Researcher: A glycine lies exposed on one helix of the target, a vesicle-fusing ATPase from Arabidopsis, and a nanobody is modelled over it.

The target sequence is MAGARSKADVTSPLRYDERLRILEAATEKMRKEGALDSNLNLGVIASRTVNYDRPELELLVRLAQGNALSTQLLRKRGDPTTEGLKLTIGDFTSAMVDVKPASENESSSSSP

The starting nanobody is QVQLQESGGGLVQPGGSLRLSCAASGRISIFSVMGWFRQAPGKGREFVASILYLGSFTDYTDSVKGRFTISRDNAKNTMYLQMNNLKPEDTATYYCARLDYGIFEPPTIKEEHWGQGTQVTVSS

Computed backbone of the complex, before any changes:
């Protein structure tokens, strides 16, 4: 019974508070090190990620990190460093272009 | 232990085109920023263009915007730089790089992988 209930819970859409907790956990170390832009509101990101599951939210953070690092390379003129790097709302917005909810896409595809 | 090999450099007249390739082998991280850098004689290395291994985000230094296009073919573990309308100031050794980063921690470069460079010479 526990396995079936766990499987059903995995397939249910995450609520806003669950998505926020995942985003906060994934960025906690960055927050502690001062690497989150002061205008980055994870609540806004959570509201914009309806139907994302945990792996998709974690991938979103990882791609946002990549976007931030790429911007740093331009600013530092090819000296790759994390000094002064901050994760911004724009990094997340750019990452959302590439990370789409599989459950929403799968549902849309099977619904002709 | 990632190895990168650039190819496609050469001598070209102003206004000409070249396509650089960067083939990667070994253990490839999918969480990496891939990029092209260049170094002209007597100058420091400068950023040219970047692309994520996963995702569509690309970036370019201003002097190459509209002339250079970075792309990738992940099935071949190869990154490309299409260079059009080449100018004498584009003359440099071009290096490809992959910068692997850590998950869920301050964005730090965990590993840097660099090619050995390919020469691009633009002269009339």
């Amino acid at each position: 019974m526990a396995g079936a209930r766990s499987k059903a819970d995995v397939t249910s859409p995450l609520r806003y508070d669950e998505r926020l907790r995942i985003l906060e956990a994934a960025t906690e170390k960055m927050r502690k090190e001062g690497a989150l832009d002061s205008n980055l509101n994870l609540g806004v990101i959570a509201s914009r990620t309806v139907n994302y599951d945990r792996p998709e939210l974690e991938l979103l953070v990882r791609l946002a990190q990549g976007n931030a690092l790429s911007t740093q390379l331009l600013r530092k003129r090819g000296d790759p460093t994390t000094e002064g790097l901050k994760l911004t709302i724009g990094d997340f917005t750019s990452a959302m272009v590439d990370v789409k909810p599989a459950s929403e896409n799968e549902s849309s595809s099977s619904s002709p | 232990q990632v190895q990168l090999q650039e190819s496609g450099g050469g001598l070209v007249q102003p206004g000409g085109s070249l396509r650089l390739s960067c083939a990667a082998s070994g253990r490839i991280s999918i969480f990496s920023v891939m990029g092209w850098f260049r170094q002209a004689p007597g100058k420091g290395r400068e950023f040219v263009a970047s692309i994520l291994y996963l995702g569509s985000f690309t970036d370019y230094t201003d002097s190459v915007k509209g002339r250079f296009t970075i792309s990738r073919d992940n099935a071949k573990n190869t990154m490309y730089l299409q260079m059009n309308n080449l100018k004498p100031e584009d003359t440099a050794t071009y290096y490809c790089a992959r910068l692997d980063y850590g998950i869920f921690e301050p964005p730090t470069i965990k590993e840097e992988h660099w090619g050995q460079g390919t020469q691009v010479t633009v002269s009339s």

Modeller: That is the target's Gly66, with numbering sequential along each chain rather than by an antibody scheme. All structures and binding changes here are predictions, not measurements. Each design is compared with the reference, the best so far.

Researcher: Take Gly55→Ser/Leu99→Asn in the binder. Gly55, in CDR2, grazes the target's Asp98, and Leu99, in CDR3, rests on its Leu73 and Pro80. Does this impair binding?

Modeller: Yes, predicted binding is impaired. Ser55 meets the target's Leu63 and Asp98, but Asn99 only brushes Leu69 and Leu73. A polar amide probably suits that hydrophobic patch poorly, though either replacement could contribute.

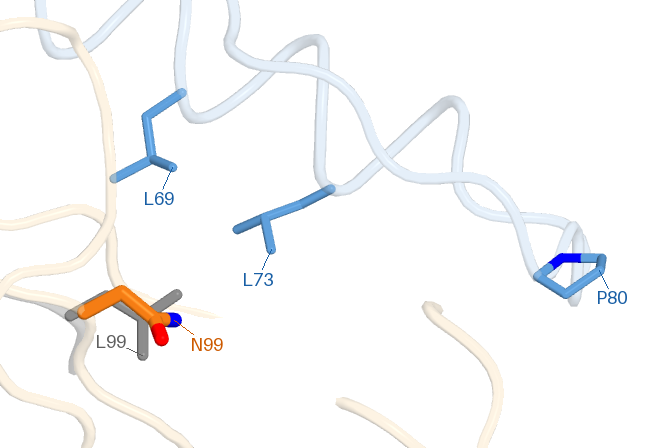
Leu99→Asn beside target Leu69, Leu73 and Pro80, with the old side chain gray, the new one orange and target residues blue. Throughout, dashed lines are the polar contacts of just the one model drawn; some don't hold up in repeat predictions, and the text doesn't count them.

Researcher: Rank Tyr101→Arg/Phe104→Leu, both in CDR3, against the reference. Tyr101 covers the target's Gln65, Gly66 and Leu69 and hydrogen-bonds to the Arg62 backbone. Phe104 contacts target Ala26, Glu58, Val61, Arg62 and Gln65.

Modeller: The reference is predicted to bind far more strongly. The variant has no reliable pose, so its contacts are unknown. Removing two aromatic rings may cost too much packing.

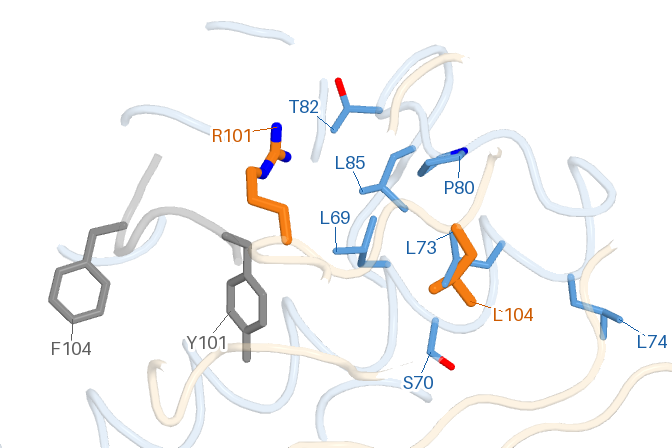
Tyr101→Arg/Phe104→Leu overlaid on the reference pose, with target Leu69, Leu73 and Pro80.

Researcher: Leu99→Thr/Pro107→Val alters that same leucine and a CDR3 proline lying on the target's Leu85. True or false: binding changes very little.

Modeller: False; modelled binding deteriorates sharply. Val107 reaches target Gln65, Leu69 and Leu85, but Thr99 merely skims Leu69, and the binder's Gly102 loses its backbone bond to Gln65. A smaller, more polar residue at 99 is again a suspect.

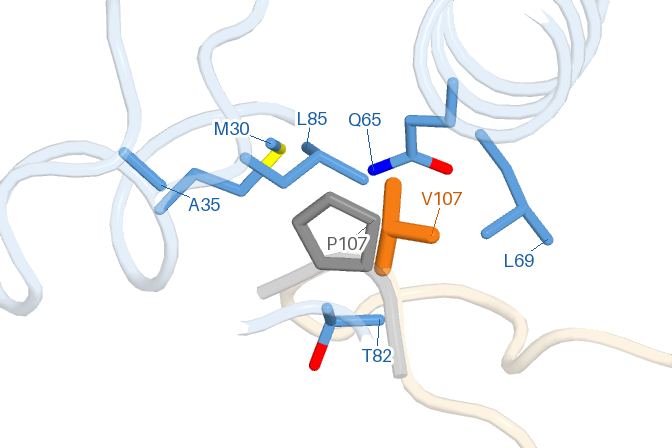
Pro107→Val near target Gln65, Leu69 and Leu85.

Researcher: Pro106, in CDR3, sits against the target's Lys29, Met30 and Glu33. Would Pro106→Ser compromise the hold?

Modeller: Unlikely; the predicted hold stays about the same. Serine hydrogen-bonds to Glu33, while the binder's Phe104 loses much of its packing. Gain and loss may cancel, and the proline stays.

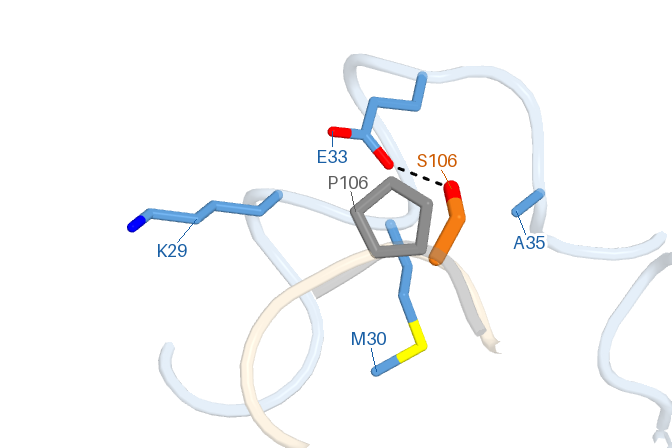
Pro106→Ser beside target Lys29, Met30 and Glu33.

Researcher: Is binding worse or better with Ser50→Arg/Tyr101→Phe? Ser50, in CDR2, hydrogen-bonds to the target's Ser70, and Tyr101 covers its Gly66.

Modeller: Much worse, by prediction, with no dependable pose. Arginine may be too long for the serine's space, and phenylalanine lacks the tyrosine's hydroxyl, but this pair cannot separate those explanations.

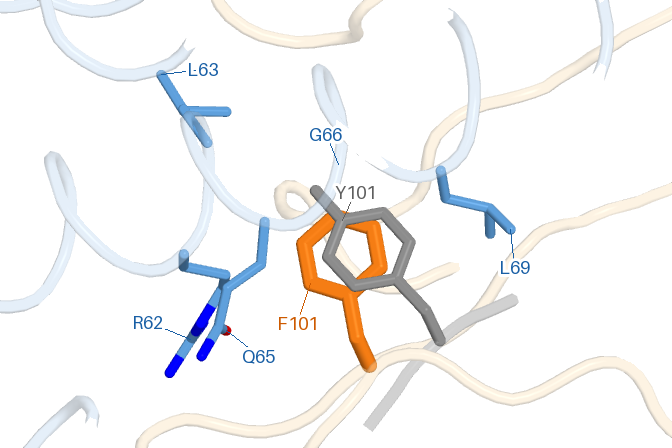
Tyr101→Phe near target Arg62, Gln65, Gly66 and Leu69.

Researcher: Ser56, in CDR2, bonds to the target's Asp98 through backbone and side chain. Does Ser56→Thr/Tyr101→Arg, which also replaces the ring over target Gly66, impair binding?

Modeller: Yes, predicted binding is severely impaired, and the pose is uncertain. Both designs with Arg101 fare this way, suggesting that a flexible cation near the target's Arg62 is a poor substitute for a ring. Neither tests it alone.

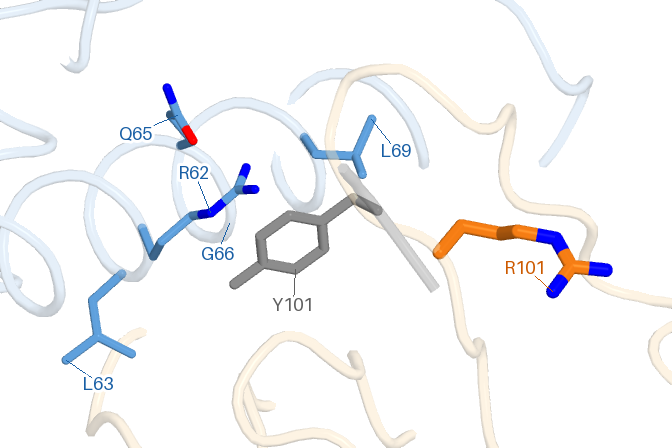
Tyr101→Arg near target Arg62, Gln65, Gly66 and Leu69.

Researcher: Rank Val33→Ser/Pro106→Thr against the reference. Val33, in CDR1, contacts the target's Gly66, Leu69 and Ser70, and Pro106 lies by its Met30 and Glu33.

Modeller: The reference looks far stronger in the predictions, which cannot place the variant convincingly. Since 106 tolerates serine, losing the nonpolar valine is the likelier cause, though threonine's branching could matter.

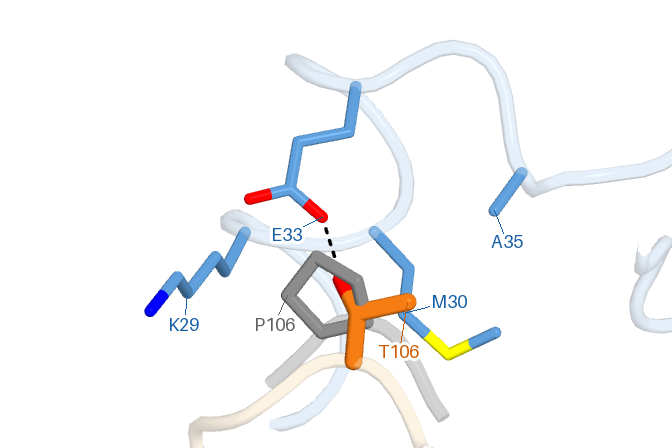
Pro106→Thr beside target Lys29, Met30 and Glu33.

Researcher: Phe57, in CDR2, leans on the target's Asn67 and Ser70, and Glu112, in CDR3, grazes its Pro80. True or false: Phe57→Arg/Glu112→Thr changes binding very little.

Modeller: False; predicted binding improves, and this becomes the reference. Arg57 hydrogen-bonds to target Thr71 and the Asn67 backbone, while Thr112 still only grazes Pro80. The binder's framework gains a salt bridge from Arg45 to target Asp79, although its Ser50 loses the bond to Ser70. A polar residue may suit the surface facing 57, or removing negative charge near Asp79 may help.

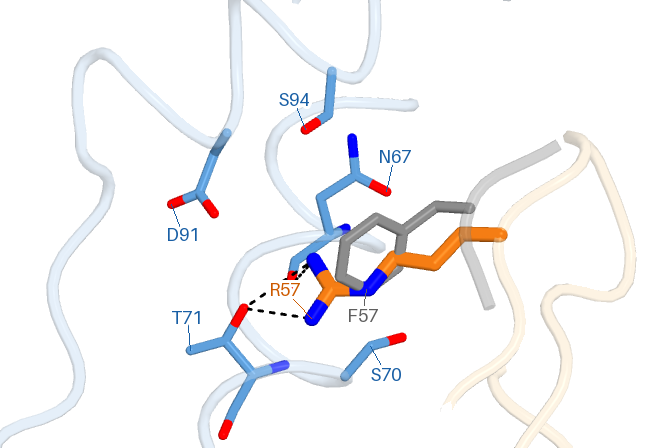
Phe57→Arg beside target Asn67, Ser70 and Thr71.

Researcher: Would Gly102→Asp/Phe104→Val compromise the hold? The Gly102 backbone bonds to the target's Gln65, and Phe104 now rests only on its Ala26.

Modeller: Unlikely; the computed hold is about the same. Asp102 makes no lasting contact, and Val104 just brushes target Lys29. The binder's Ser50 and Asp59 gain bonds to target Ser70, perhaps compensating. This stretch of CDR3 seems forgiving.

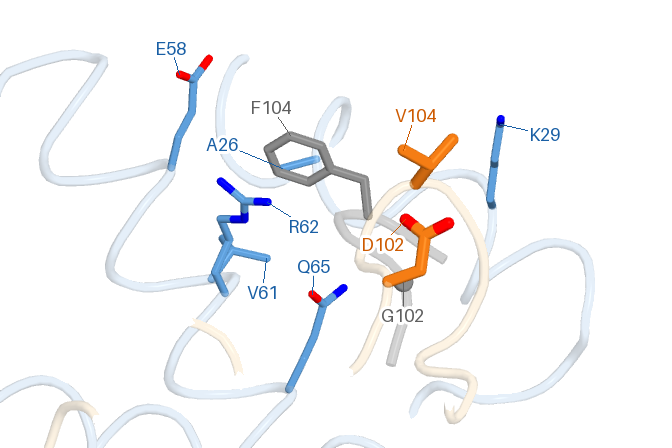
Gly102→Asp/Phe104→Val near target Ala26, Lys29 and Gln65.

Researcher: Is binding worse or better with Tyr101→Phe alone? The tyrosine still lies across the target's Gln65, Gly66 and Leu69.

Modeller: Most likely neither, by prediction. Phenylalanine covers the same residues, so the hydroxyl appears dispensable. That points to Arg50 as the trouble in Ser50→Arg/Tyr101→Phe, although the reference has changed since.

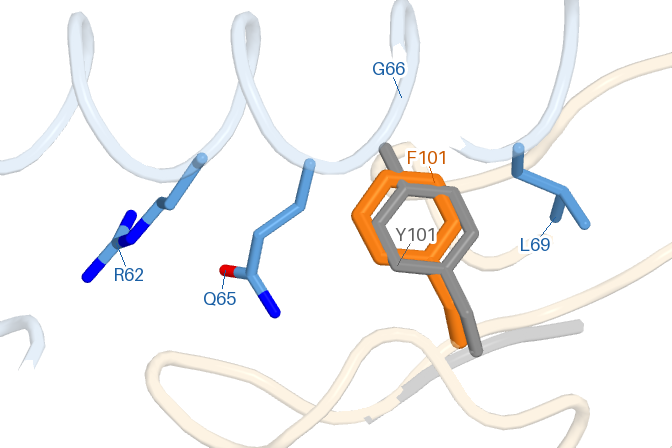
Tyr101→Phe against target Gln65, Gly66 and Leu69.

Researcher: Phe104 touches the target's Ala26, while Glu105 forms a salt bridge with its Lys29 and a backbone bond to its Gln65. Does Phe104→Gly/Glu105→Gln impair binding?

Modeller: No; predicted binding is left intact. The salt bridge goes, but Gln105 keeps the backbone bond, and the Gly104 backbone bonds to both Ala26 and Gln65. Main-chain contacts apparently suffice here.

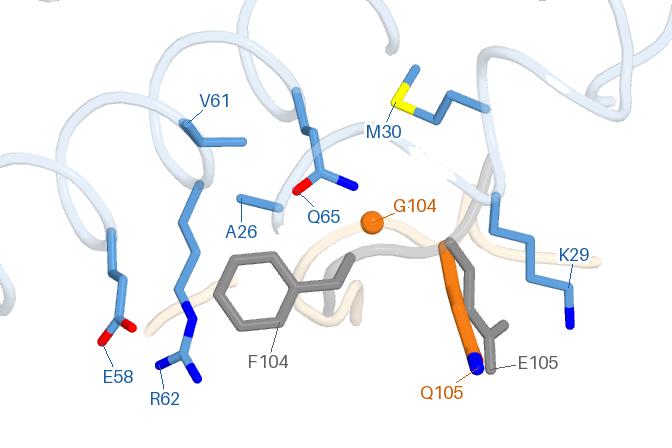
Phe104→Gly/Glu105→Gln near target Ala26, Lys29 and Gln65.

Researcher: Rank Arg57→Ser against the reference, where the arginine bonds to the target's Asn67 and Thr71 and lies along its Ser70.

Modeller: They look equivalent in the predictions, so arginine stays. Ser57 bonds to Asn67, and the binder's Ser50 and Asp59 bond to target Ser70. This polar surface seems to accept alternative hydrogen bonds, so the earlier gain need not depend on arginine itself.

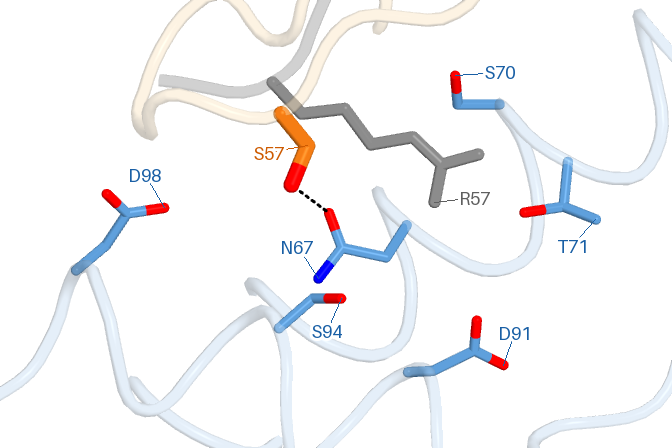
Arg57→Ser beside target Asn67, Ser70 and Thr71.

Researcher: Leu54, in CDR2, skims the target's Leu63, and Ile109, in CDR3, contacts its Leu69, Pro80 and Thr82. True or false: Leu54→Tyr/Ile109→Phe changes binding very little.

Modeller: True, as modelled. Tyr54 settles on target Leu59 and Leu63, and Phe109 keeps the isoleucine's partners. The binder's Arg45 loses its salt bridge, however, which may offset the added packing.

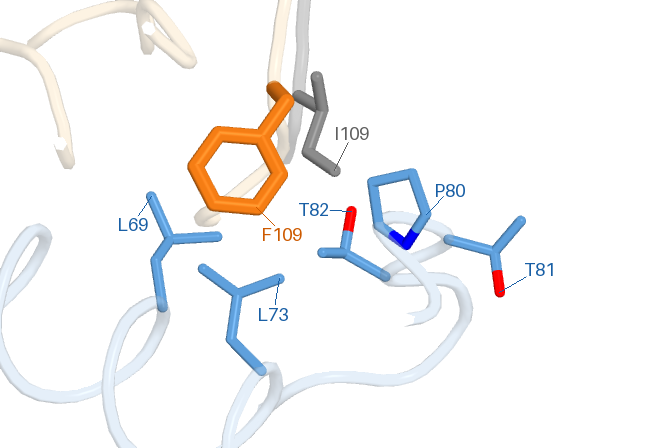
Ile109→Phe beside target Leu69, Pro80 and Thr82.

Researcher: Would Pro107→Leu/Lys110→Ile compromise the hold? Pro107 now contacts the target's Met30, Ala68 and Leu85, while Lys110, also in CDR3, has no consistent partner.

Modeller: Unlikely; the hold is predicted to tighten, making this the reference. Leu107 meets target Met30, Gln65 and Leu85, and Ile110 packs against Leu69 and Thr82. The binder's Leu99 also reaches Leu69. Burying more nonpolar surface plausibly outweighs some lost backbone bonds, though neither replacement can take sole credit.

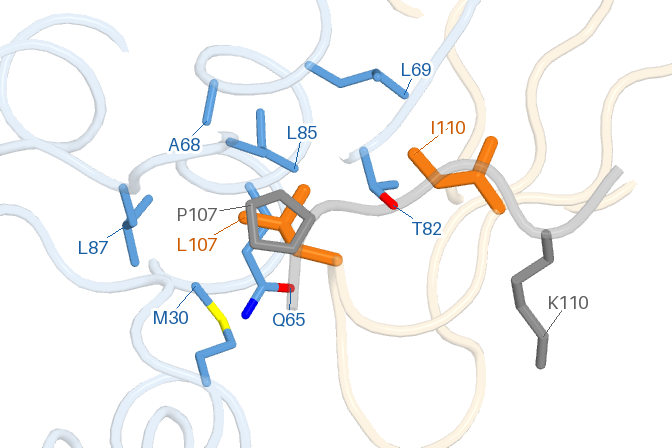
Pro107→Leu/Lys110→Ile among target Met30, Leu69, Thr82 and Leu85.

Researcher: Is binding worse or better with Tyr101→Gly? The tyrosine covers the target's Gln65, Gly66 and Leu69 and bonds to its Arg62 backbone.

Modeller: Worse, the prediction says. Gly101 makes no stable contact, and the binder's Leu107 slips off target Met30 and Leu85. With phenylalanine tolerated, the ring seems to be what counts, probably filling the space above Gly66 and steadying CDR3.

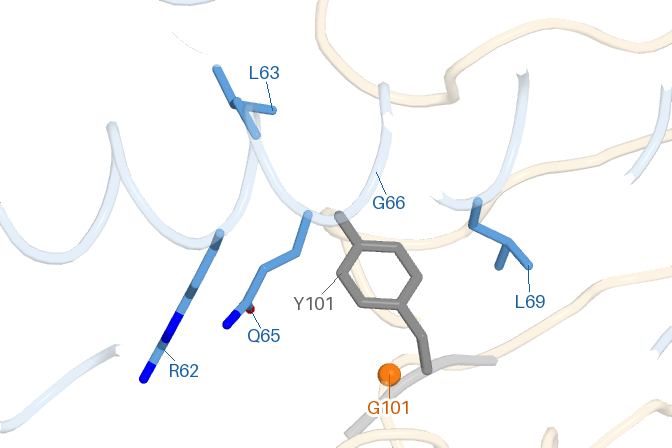
Tyr101→Gly near target Arg62, Gln65, Gly66 and Leu69.

Researcher: Leu107 sits among the target's Met30, Gln65 and Leu85. Does Leu107→Phe impair binding?

Modeller: Yes, modelled binding is impaired. Phe107 keeps those partners and adds target Leu69 and Thr82, yet the binder loses the Arg45 salt bridge and the bond from Arg57 to target Asn67. The bulkier ring may shift the whole nanobody, though the local contacts alone do not explain the decline.

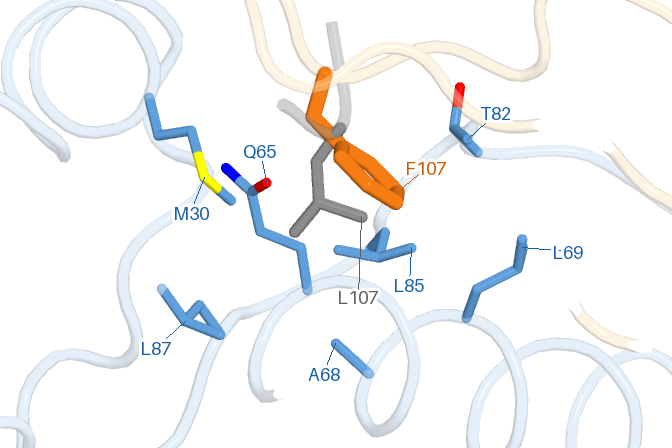
Leu107→Phe among target Met30, Gln65, Leu69 and Leu85.

Researcher: Rank Pro106→Ser against the present reference, where the proline only skims the target's Met30.

Modeller: The variant is predicted to be stronger and becomes the reference. Ser106 hydrogen-bonds to target Glu33 and, through its backbone, to Gln65, while the binder's Phe47 regains a backbone bond to target Arg77. This replacement was neutral in the starting design. With leucine now at 107, the proline has little packing to lose, which may explain the difference.

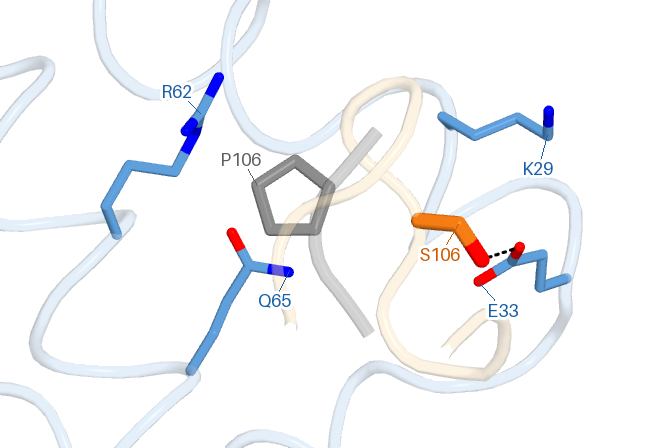
Pro106→Ser near target Glu33 and Gln65.

Researcher: Which design is best overall?

Modeller: That one, carrying Phe57→Arg/Pro106→Ser/Pro107→Leu/Lys110→Ile/Glu112→Thr. It is predicted to bind far better than the starting nanobody, with a confidently modelled interface.

Its sequence is QVQLQESGGGLVQPGGSLRLSCAASGRISIFSVMGWFRQAPGKGREFVASILYLGSRTDYTDSVKGRFTISRDNAKNTMYLQMNNLKPEDTATYYCARLDYGIFESLTIIETHWGQGTQVTVSS

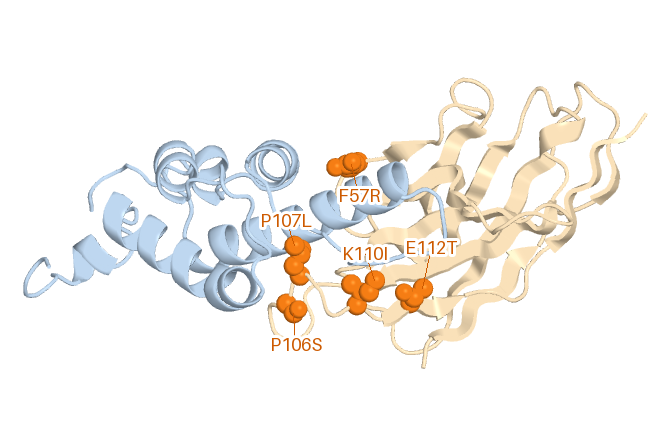
The whole final complex, with the target pale blue, the binder pale orange and side chains that differ from the start as orange spheres.

Researcher: What does this target want from a binder?

Modeller: The predictions favor nonpolar cover for the target's Gly66, Leu69, Leu73 and Pro80, supplied by an aromatic ring at binder position 101, valine at 33, leucine at 99 and isoleucine at 110. At 107 they prefer leucine to phenylalanine against target Met30 and Leu85.

Around that core they favor polar partners: binder Ser106 for target Glu33 and Gln65, arginine or serine at 57 for Asn67, Ser56 for Asp98, and framework Arg45 for Asp79. Binder positions 102, 104 and 105 appear tolerant, as do larger hydrophobic residues at 54 and 109.

They argue against removing the ring at 101 or enlarging Leu107. Small polar residues at 33 or 99 and arginine at 50 also look best avoided, though that evidence comes only from paired replacements.